# Nanobody design against a colicin E3-like ribonuclease domain

The target was a colicin E3-like ribonuclease domain-containing protein from Mycobacteriales, and the sequence shown may be just one domain of it.

Target: MTYTPLPRDSPFLAGLERVSRNGGPHRFRDDDYIYEYDPTHGGELEIYNRQGYHRGVANVMTGEVIKPAVKGRRIDV

Starting nanobody: QVQLVESGGGLVQAGGSLRLSCAASGFTKSSPVMAWYRQAPGKEREWVAAISLRNNVAKYADSVKGRFTISRDNAKNTVYLQMNSLKPEDTAVYYCYVFREGQYWGQGTQVTVSA

Backbone model:
């Protein structure tokens, strides 16, 4: 299992607001979505809508959706 | 209406250079990143380069590092891809990409590199 640390200079992440949190995955947001960094699988972003429902998985460098939404996957917002 | 318009494609000999442009318009907010992808016939679309419009940090796919340079016009939402030392395997349709309030793709511009 490969662990990939949060990239320090991702062009996509540089445009997002970092969410301060006490524990848990690194979280970012824009006006439309919440993104959580997953260091497994070479590093990916989990995308959630503003209500916390999963909307897909994105390329950490570009934001391209590379995997579809997983039904029932959600986060606390 | 959101539009991404690519230009600058064409036919070039191996070892040659081309400069692609992508002009973005119609966004209600500045796009934080713009990227280039490419798709060769019969292959999956692949990421080539991305640049942050916030701080100009650029990243490249391994296959193009040292040969391609992504840059932007500070006055406009326009990015460029300078492609040097072109190889036949660089032949593809090149797409501009923006993730802002959704995923947006340009129509593509053909780049053909002859041996």
């Amino acid at each position: 299992m490969t662990y990939t640390p949060l990239p320090r200079d991702s062009p996509f992440l540089a445009g997002l607001e970092r969410v301060s949190r006490n524990g848990g995955p690194h979280r970012f947001r824009d006006d439309d979505y919440i993104y959580e960094y997953d260091p497994t699988h070479g590093g990916e972003l989990e995308i959630y809508n503003r209500q916390g429902y999963h909307r897909g998985v994105a390329n950490v460098m570009t934001g391209e959706v590379i995997k579809p939404a997983v039904k029932g996957r959600r986060i606390d917002v | 209406q959101v539009q991404l318009v690519e230009s600058g494609g064409g036919l070039v000999q191996a070892g040659g250079s081309l400069r692609l442009s992508c002009a973005a318009s119609g966004f209600t907010k500045s796009s934080p990143v713009m990227a280039w992808y490419r798709q060769a016939p019969g292959k999956e679309r692949e990421w080539v380069a991305a640049i942050s419009l916030r701080n100009n940090v650029a990243k490249y796919a391994d296959s193009v590092k040292g040969r391609f340079t992504i840059s932007r016009d500070n006055a406009k939402n326009t990015v460029y891809l300078q492609m040097n030392s072109l190889k036949p395997e660089d032949t593809a349709v090149y797409y501009c990409y923006v993730f802002r309030e959704g995923q947006y793709w340009g129509q593509g511009t053909q780049v053909t590199v002859s041996a």

The site included a loop from D9 to P11, helical F12 and A14, a loop from D30 to Y33, strand residues Y35 and I47, and a loop spanning N59 to V65. Numbering runs sequentially along each chain, without an antibody scheme.

All structures and binding effects here were computed, not measured. Each mutant was compared with the parent, the best design up to that point. The starting nanobody had no reliably predicted position on the target.

## CDR2 and the base of CDR3

When A50T + R54K was introduced into CDR2, the prediction was looser binding. The mutant added a hydroxyl and exchanged one positive side chain for another. Neither design docked convincingly, so contacts could not explain the result.

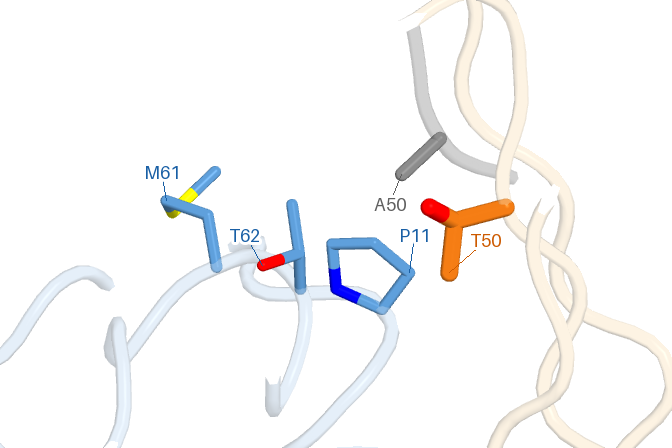
A50T near target P11, M61 and T62, with the old side chain gray, the new one orange and target residues blue. Throughout, dashed lines are the polar contacts of just the one model drawn; the discussion ignores those that don't recur across predictions.

The computed outcome of S52I + R54E, also in CDR2, was a less stable complex. Adding hydrophobic bulk and reversing a charge left the placement just as uncertain.

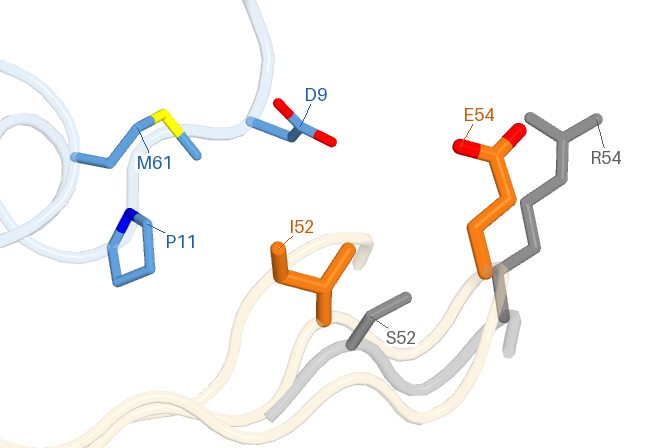
S52I + R54E near target D9, P11 and M61, with the old binder laid onto the new pose.

With Y97L, the binder was predicted to hold the target less firmly. Leucine replaced an aromatic ring at the base of CDR3, again with no dependable structure to interpret.

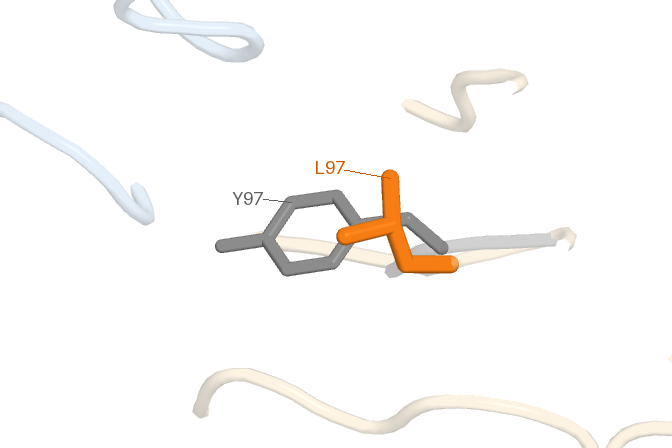
Y97L, with the old binder laid onto the new pose and no target residue close enough to draw.

Incorporating N55G + Y97H boosted predicted affinity, and this mutant became the parent. A credible complex emerged, with binder H97 against target E64, while G55 in CDR2 made no consistent contact. Histidine's compact, polar ring may suit an acidic neighbor, though glycine could also have helped by relaxing the loop.

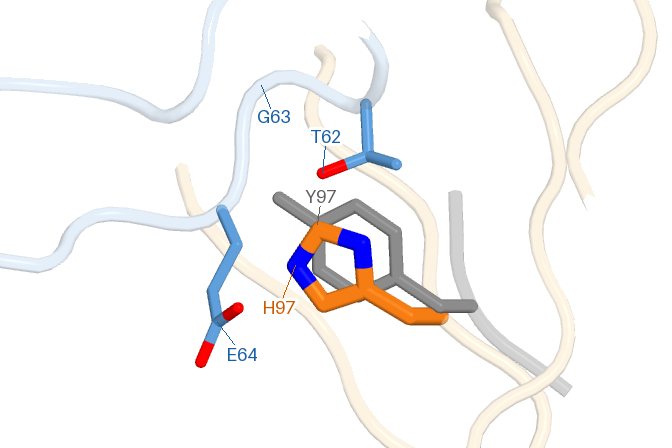
Y97H beside target T62, G63 and E64.

The short version for V57K + K59N in CDR2 was a prediction of worse binding. In the parent, V57 had rested on target D9, P11 and A14, while K59 touched P11 and formed a salt bridge with D9. The mutant could not be placed reliably, so moving the lysine apparently did not substitute for that arrangement.

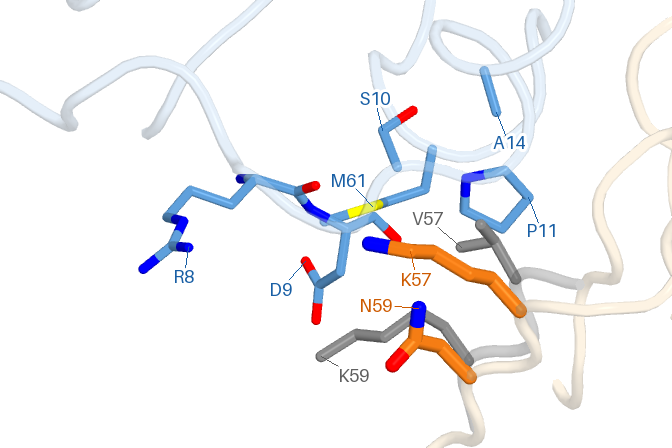
V57K + K59N, laid onto the earlier pose, near target R8, D9, S10, P11, A14 and M61.

## CDR1 and the target's F12

The S31Q + V33A changes in CDR1 seemed to help predicted binding and were carried forward. Binder position 31 made no lasting contact before or after. V33 had touched target P11 and F12, whereas A33 touched only F12. A smaller side chain may have fitted more comfortably against these rings, although neither change was tested alone.

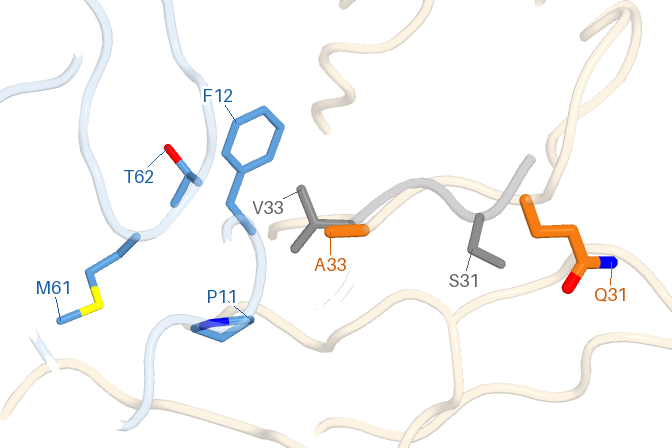
S31Q + V33A with target P11, F12, M61 and T62.

## CDR3 and the flanking CDR2

When F99I + E101K was introduced into CDR3, modelled binding became much looser, and the docking turned uncertain. Binder F99 had nestled among target F12, Y33, Y35, I47, G63 and V65, while E101 sat near the like-charged target D32. Lysine should suit an acidic neighbor, so suspicion fell on the loss of the ring.

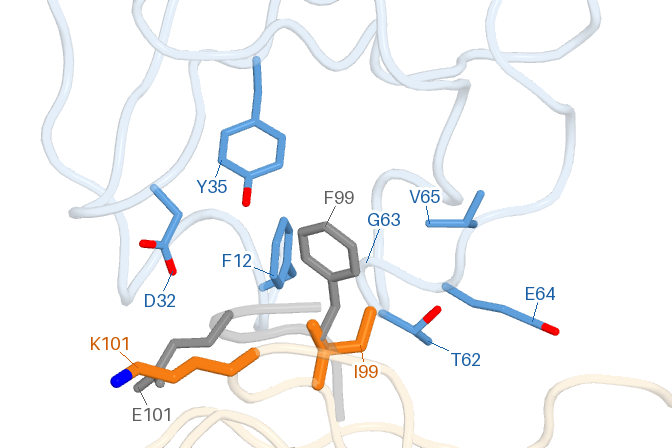
F99I + E101K with target F12, D32, Y35, T62, G63, E64 and V65.

The predicted outcome of S52N + Q103P was a greatly destabilized complex, with no dependable placement. S52 in CDR2 had lain against target P11. Q103 in CDR3 had packed against target V65 and hydrogen-bonded to its backbone. Proline cannot donate a hydrogen bond and asparagine needs more room than serine, so either could have been responsible.

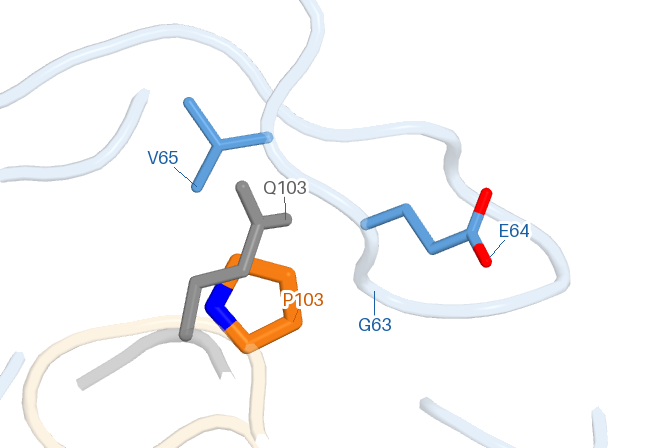
Q103P beside target G63, E64 and V65.

With E101G, the binder was predicted to hold the target more firmly, and this became the parent. Glycine only grazed target D32 and Y33, so the benefit probably came from removing the glutamate's repulsion with D32. Binder K29 in CDR1 also gained a salt bridge to target D31.

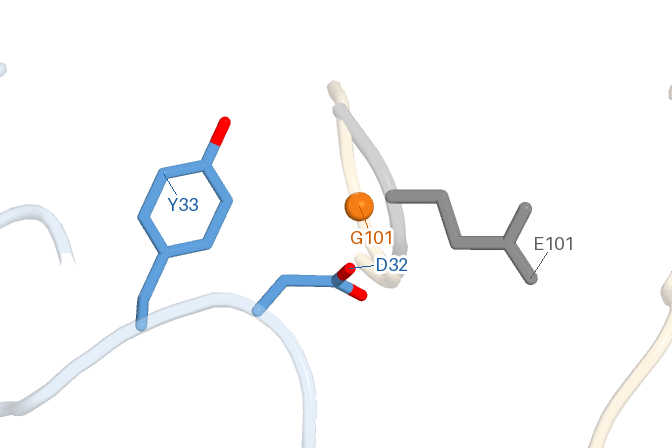
E101G next to target D32 and Y33.

Incorporating S52D + F99E sharply reduced predicted affinity and left no trustworthy pose. Serine had touched target P11, and phenylalanine had occupied the largely hydrophobic pocket around target F12 and I47. Burying a carboxylate at either spot would probably be costly, especially on such an acidic target surface.

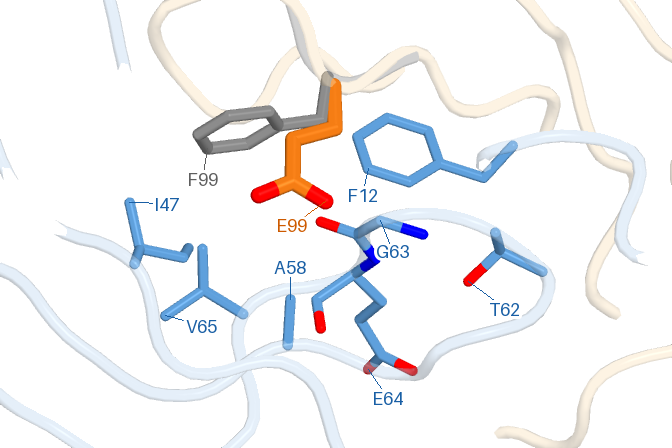
F99E, laid onto the earlier pose, among target F12, I47, A58, T62, G63, E64 and V65.

For S52P + F99M, the short version was much worse predicted binding, again without convincing docking. Methionine is hydrophobic but lacks the flat ring that had met the target's aromatic residues. Proline may also have distorted CDR2 where serine had touched target P11.

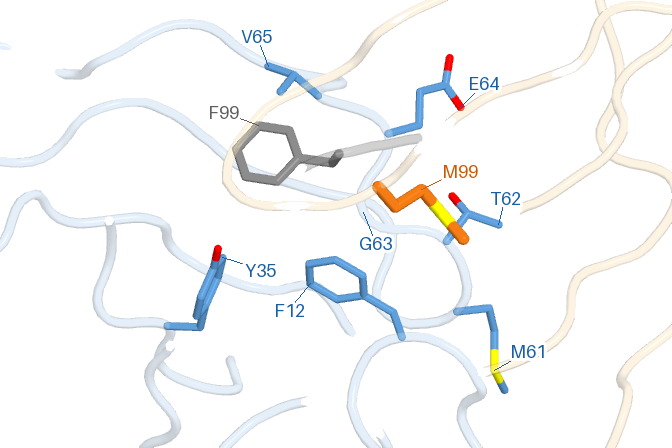
F99M, laid onto the earlier pose, among target F12, Y35, M61, T62, G63, E64 and V65.

The F99I change alone seemed to hurt predicted binding badly. Losing phenylalanine's packing was therefore enough to unsettle the modelled complex. Since isoleucine is also hydrophobic, the pocket probably needed the size and shape of the ring.

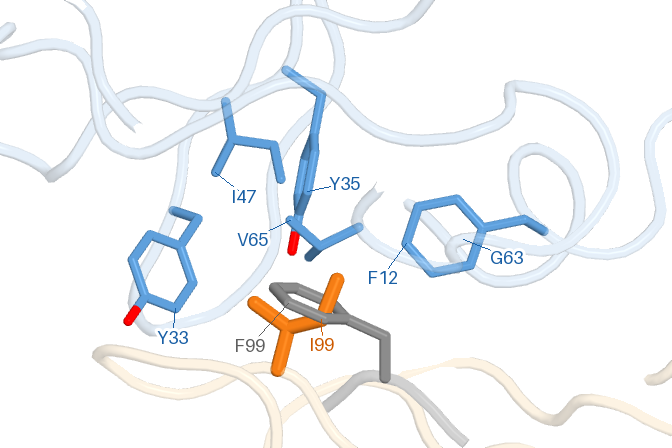
F99I among target F12, Y33, Y35, I47, G63 and V65.

## The surface around the target's P11

When A33V + I51L was introduced, the prediction was looser binding. Valine in CDR1 reached target P11 as well as F12, while position 51 in CDR2 only brushed P11 with either side chain. Binder K29 lost its packing against target D31. This fitted the earlier hint that alanine suited position 33, though leucine's share was unknown.

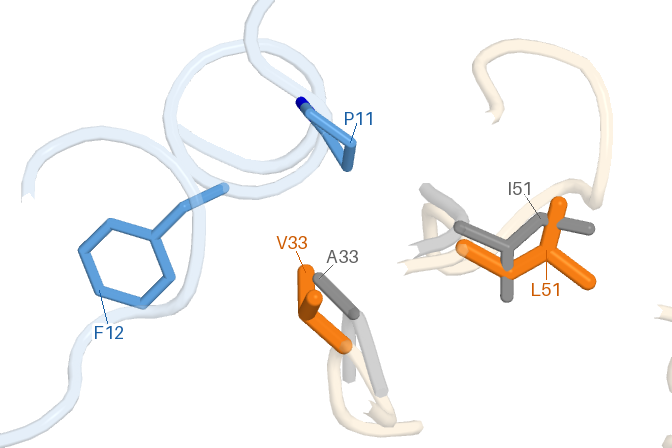
A33V + I51L with target P11 and F12.

The computed outcome of V57N was an essentially unchanged complex stability, so the parent was retained. Asparagine kept valine's packing on target D9 and P11 and added a hydrogen bond to the D9 backbone. The cost of shedding water from the amide may have cancelled that gain.

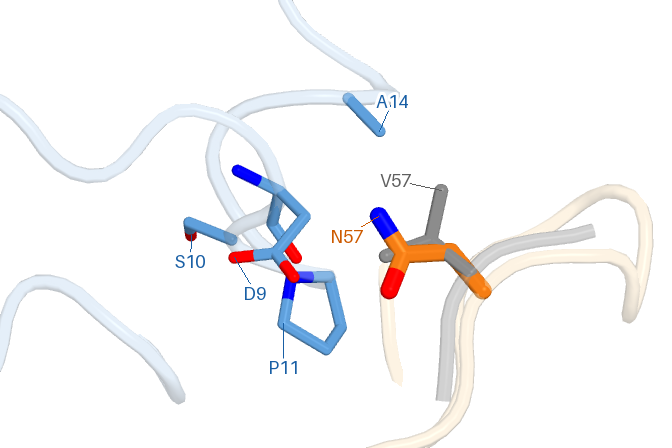
V57N near target D9, S10, P11 and A14.

With I51V + G102R, the binder was predicted to hold the target about as firmly, and the parent stayed. Valine, like isoleucine, only skimmed target P11. In CDR3, G102 had grazed target Y33, and arginine found no stable partner. Binder P32 in CDR1 gained contacts with target F12, G15 and L16, without evident net benefit.

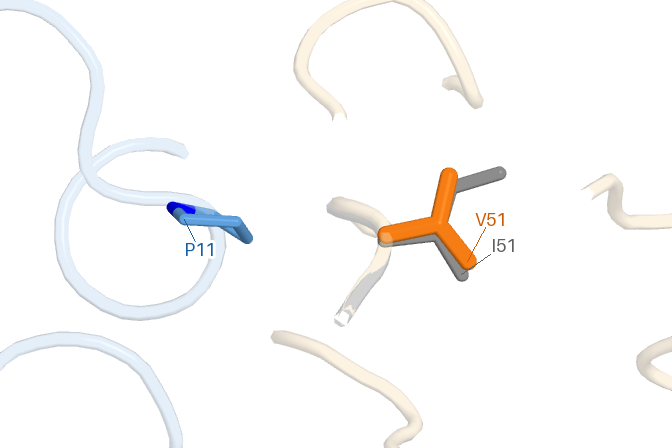
I51V near target P11.

Incorporating S52T reduced predicted affinity. Threonine still touched target P11, and binder P32 and A33 gained contacts with target G15 and P11 respectively, but binder K29 came away from target D31. The extra methyl may have nudged the binder out of position, consistent with the setbacks in every other mutant that replaced S52.

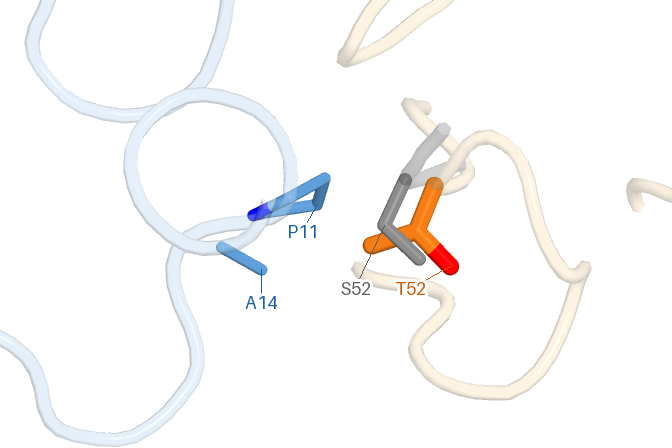
S52T beside target P11 and A14.

The short version for I51M + V57I in CDR2 was better predicted binding, making this the parent. Methionine remained at the fringe of target P11, and isoleucine packed against D9 and P11 as valine had. The larger side chain might have covered that surface better, but the unchanged partners did not reveal which change mattered.

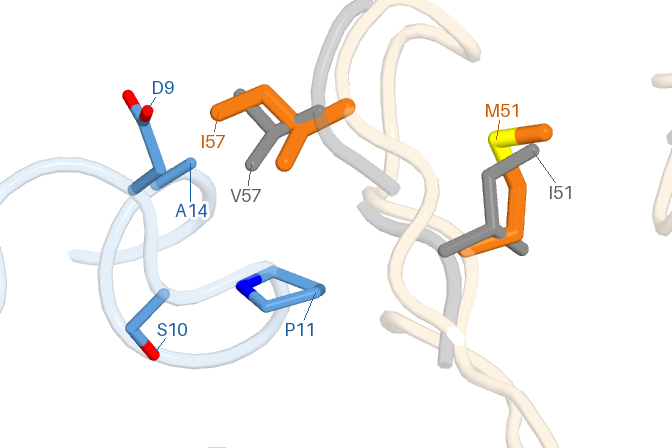
I51M + V57I with target D9, S10, P11 and A14.

The A50V + S52N changes in CDR2 seemed to hurt predicted binding severely, leaving the placement unresolved. Both original side chains had sat against target P11, and both replacements were larger, so crowding was a plausible cause.

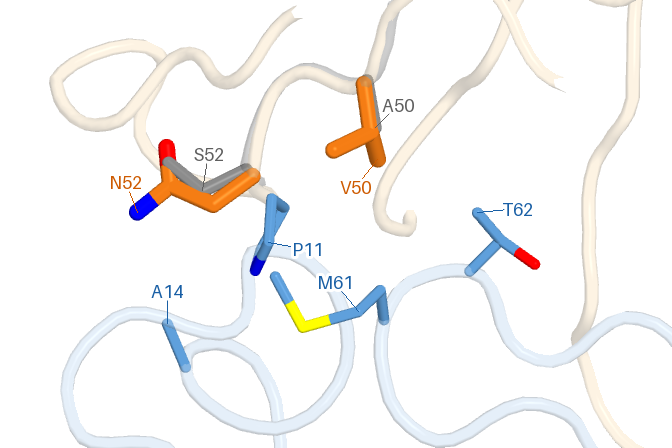
A50V + S52N, laid onto the earlier pose, near target P11, A14, M61 and T62.

## CDR1, CDR3 and the acidic loop

When A33F + R100H was introduced, modelled binding became far looser. Phenylalanine in CDR1 kept alanine's contacts with target P11 and F12 and also reached T62. In CDR3, arginine had formed salt bridges with target D30, D31 and D32, whereas the shorter, mostly neutral histidine held no steady contact.

Binder G101 gained a backbone hydrogen bond to target Y33, but binder K29 and A35 lost their packing on target D31 and T62 respectively. Both lost charge pairing and crowding could have contributed.

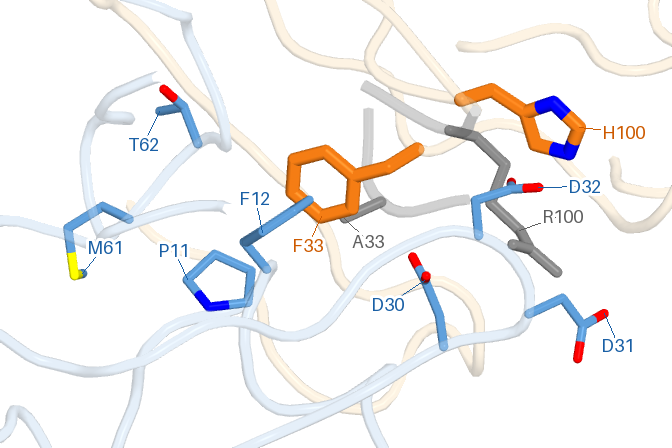
A33F + R100H with target P11, F12, D30, D31, D32, M61 and T62.

## What the target wants from a binder

The best design carried S31Q + V33A + I51M + N55G + V57I + Y97H + E101G. It was predicted to bind far better than the starting nanobody, with a confidently modelled interface.

Final nanobody: QVQLVESGGGLVQAGGSLRLSCAASGFTKSQPAMAWYRQAPGKEREWVAAMSLRGNIAKYADSVKGRFTISRDNAKNTVYLQMNSLKPEDTAVYYCHVFRGGQYWGQGTQVTVSA

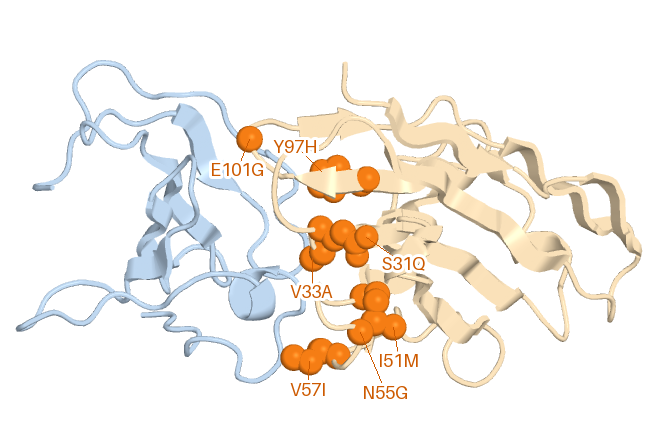
The final complex, with the target pale blue, the binder pale orange and side chains that differ from the start as orange spheres.

The predictions favored an aromatic anchor, binder F99, in the pocket lined by target F12, Y33, Y35, I47, G63 and V65. Facing the target's D30 to D32 loop, they favored positive side chains, binder R100 and K29, with glycine at 101.

Around target P11, the favored binder residues were small: A33, A50 and S52. Binder I57 and K59 covered target D9 and P11, with position 57 also tolerating valine or asparagine.

Along target T62 to V65, the model paired binder H97 with E64 and binder Q103 with the V65 backbone. Binder A35 and framework W47 packed on target T62, W105 packed on E64, and Y37 hydrogen-bonded to both, though these residues were never varied.

The predictions argued most directly against isoleucine in place of binder F99, an acid at 101 and even modest extra bulk at 52. Evidence from paired changes also discouraged other non-aromatic residues at 99, enlarging 33 or 50, and giving up K59, R100 or Q103.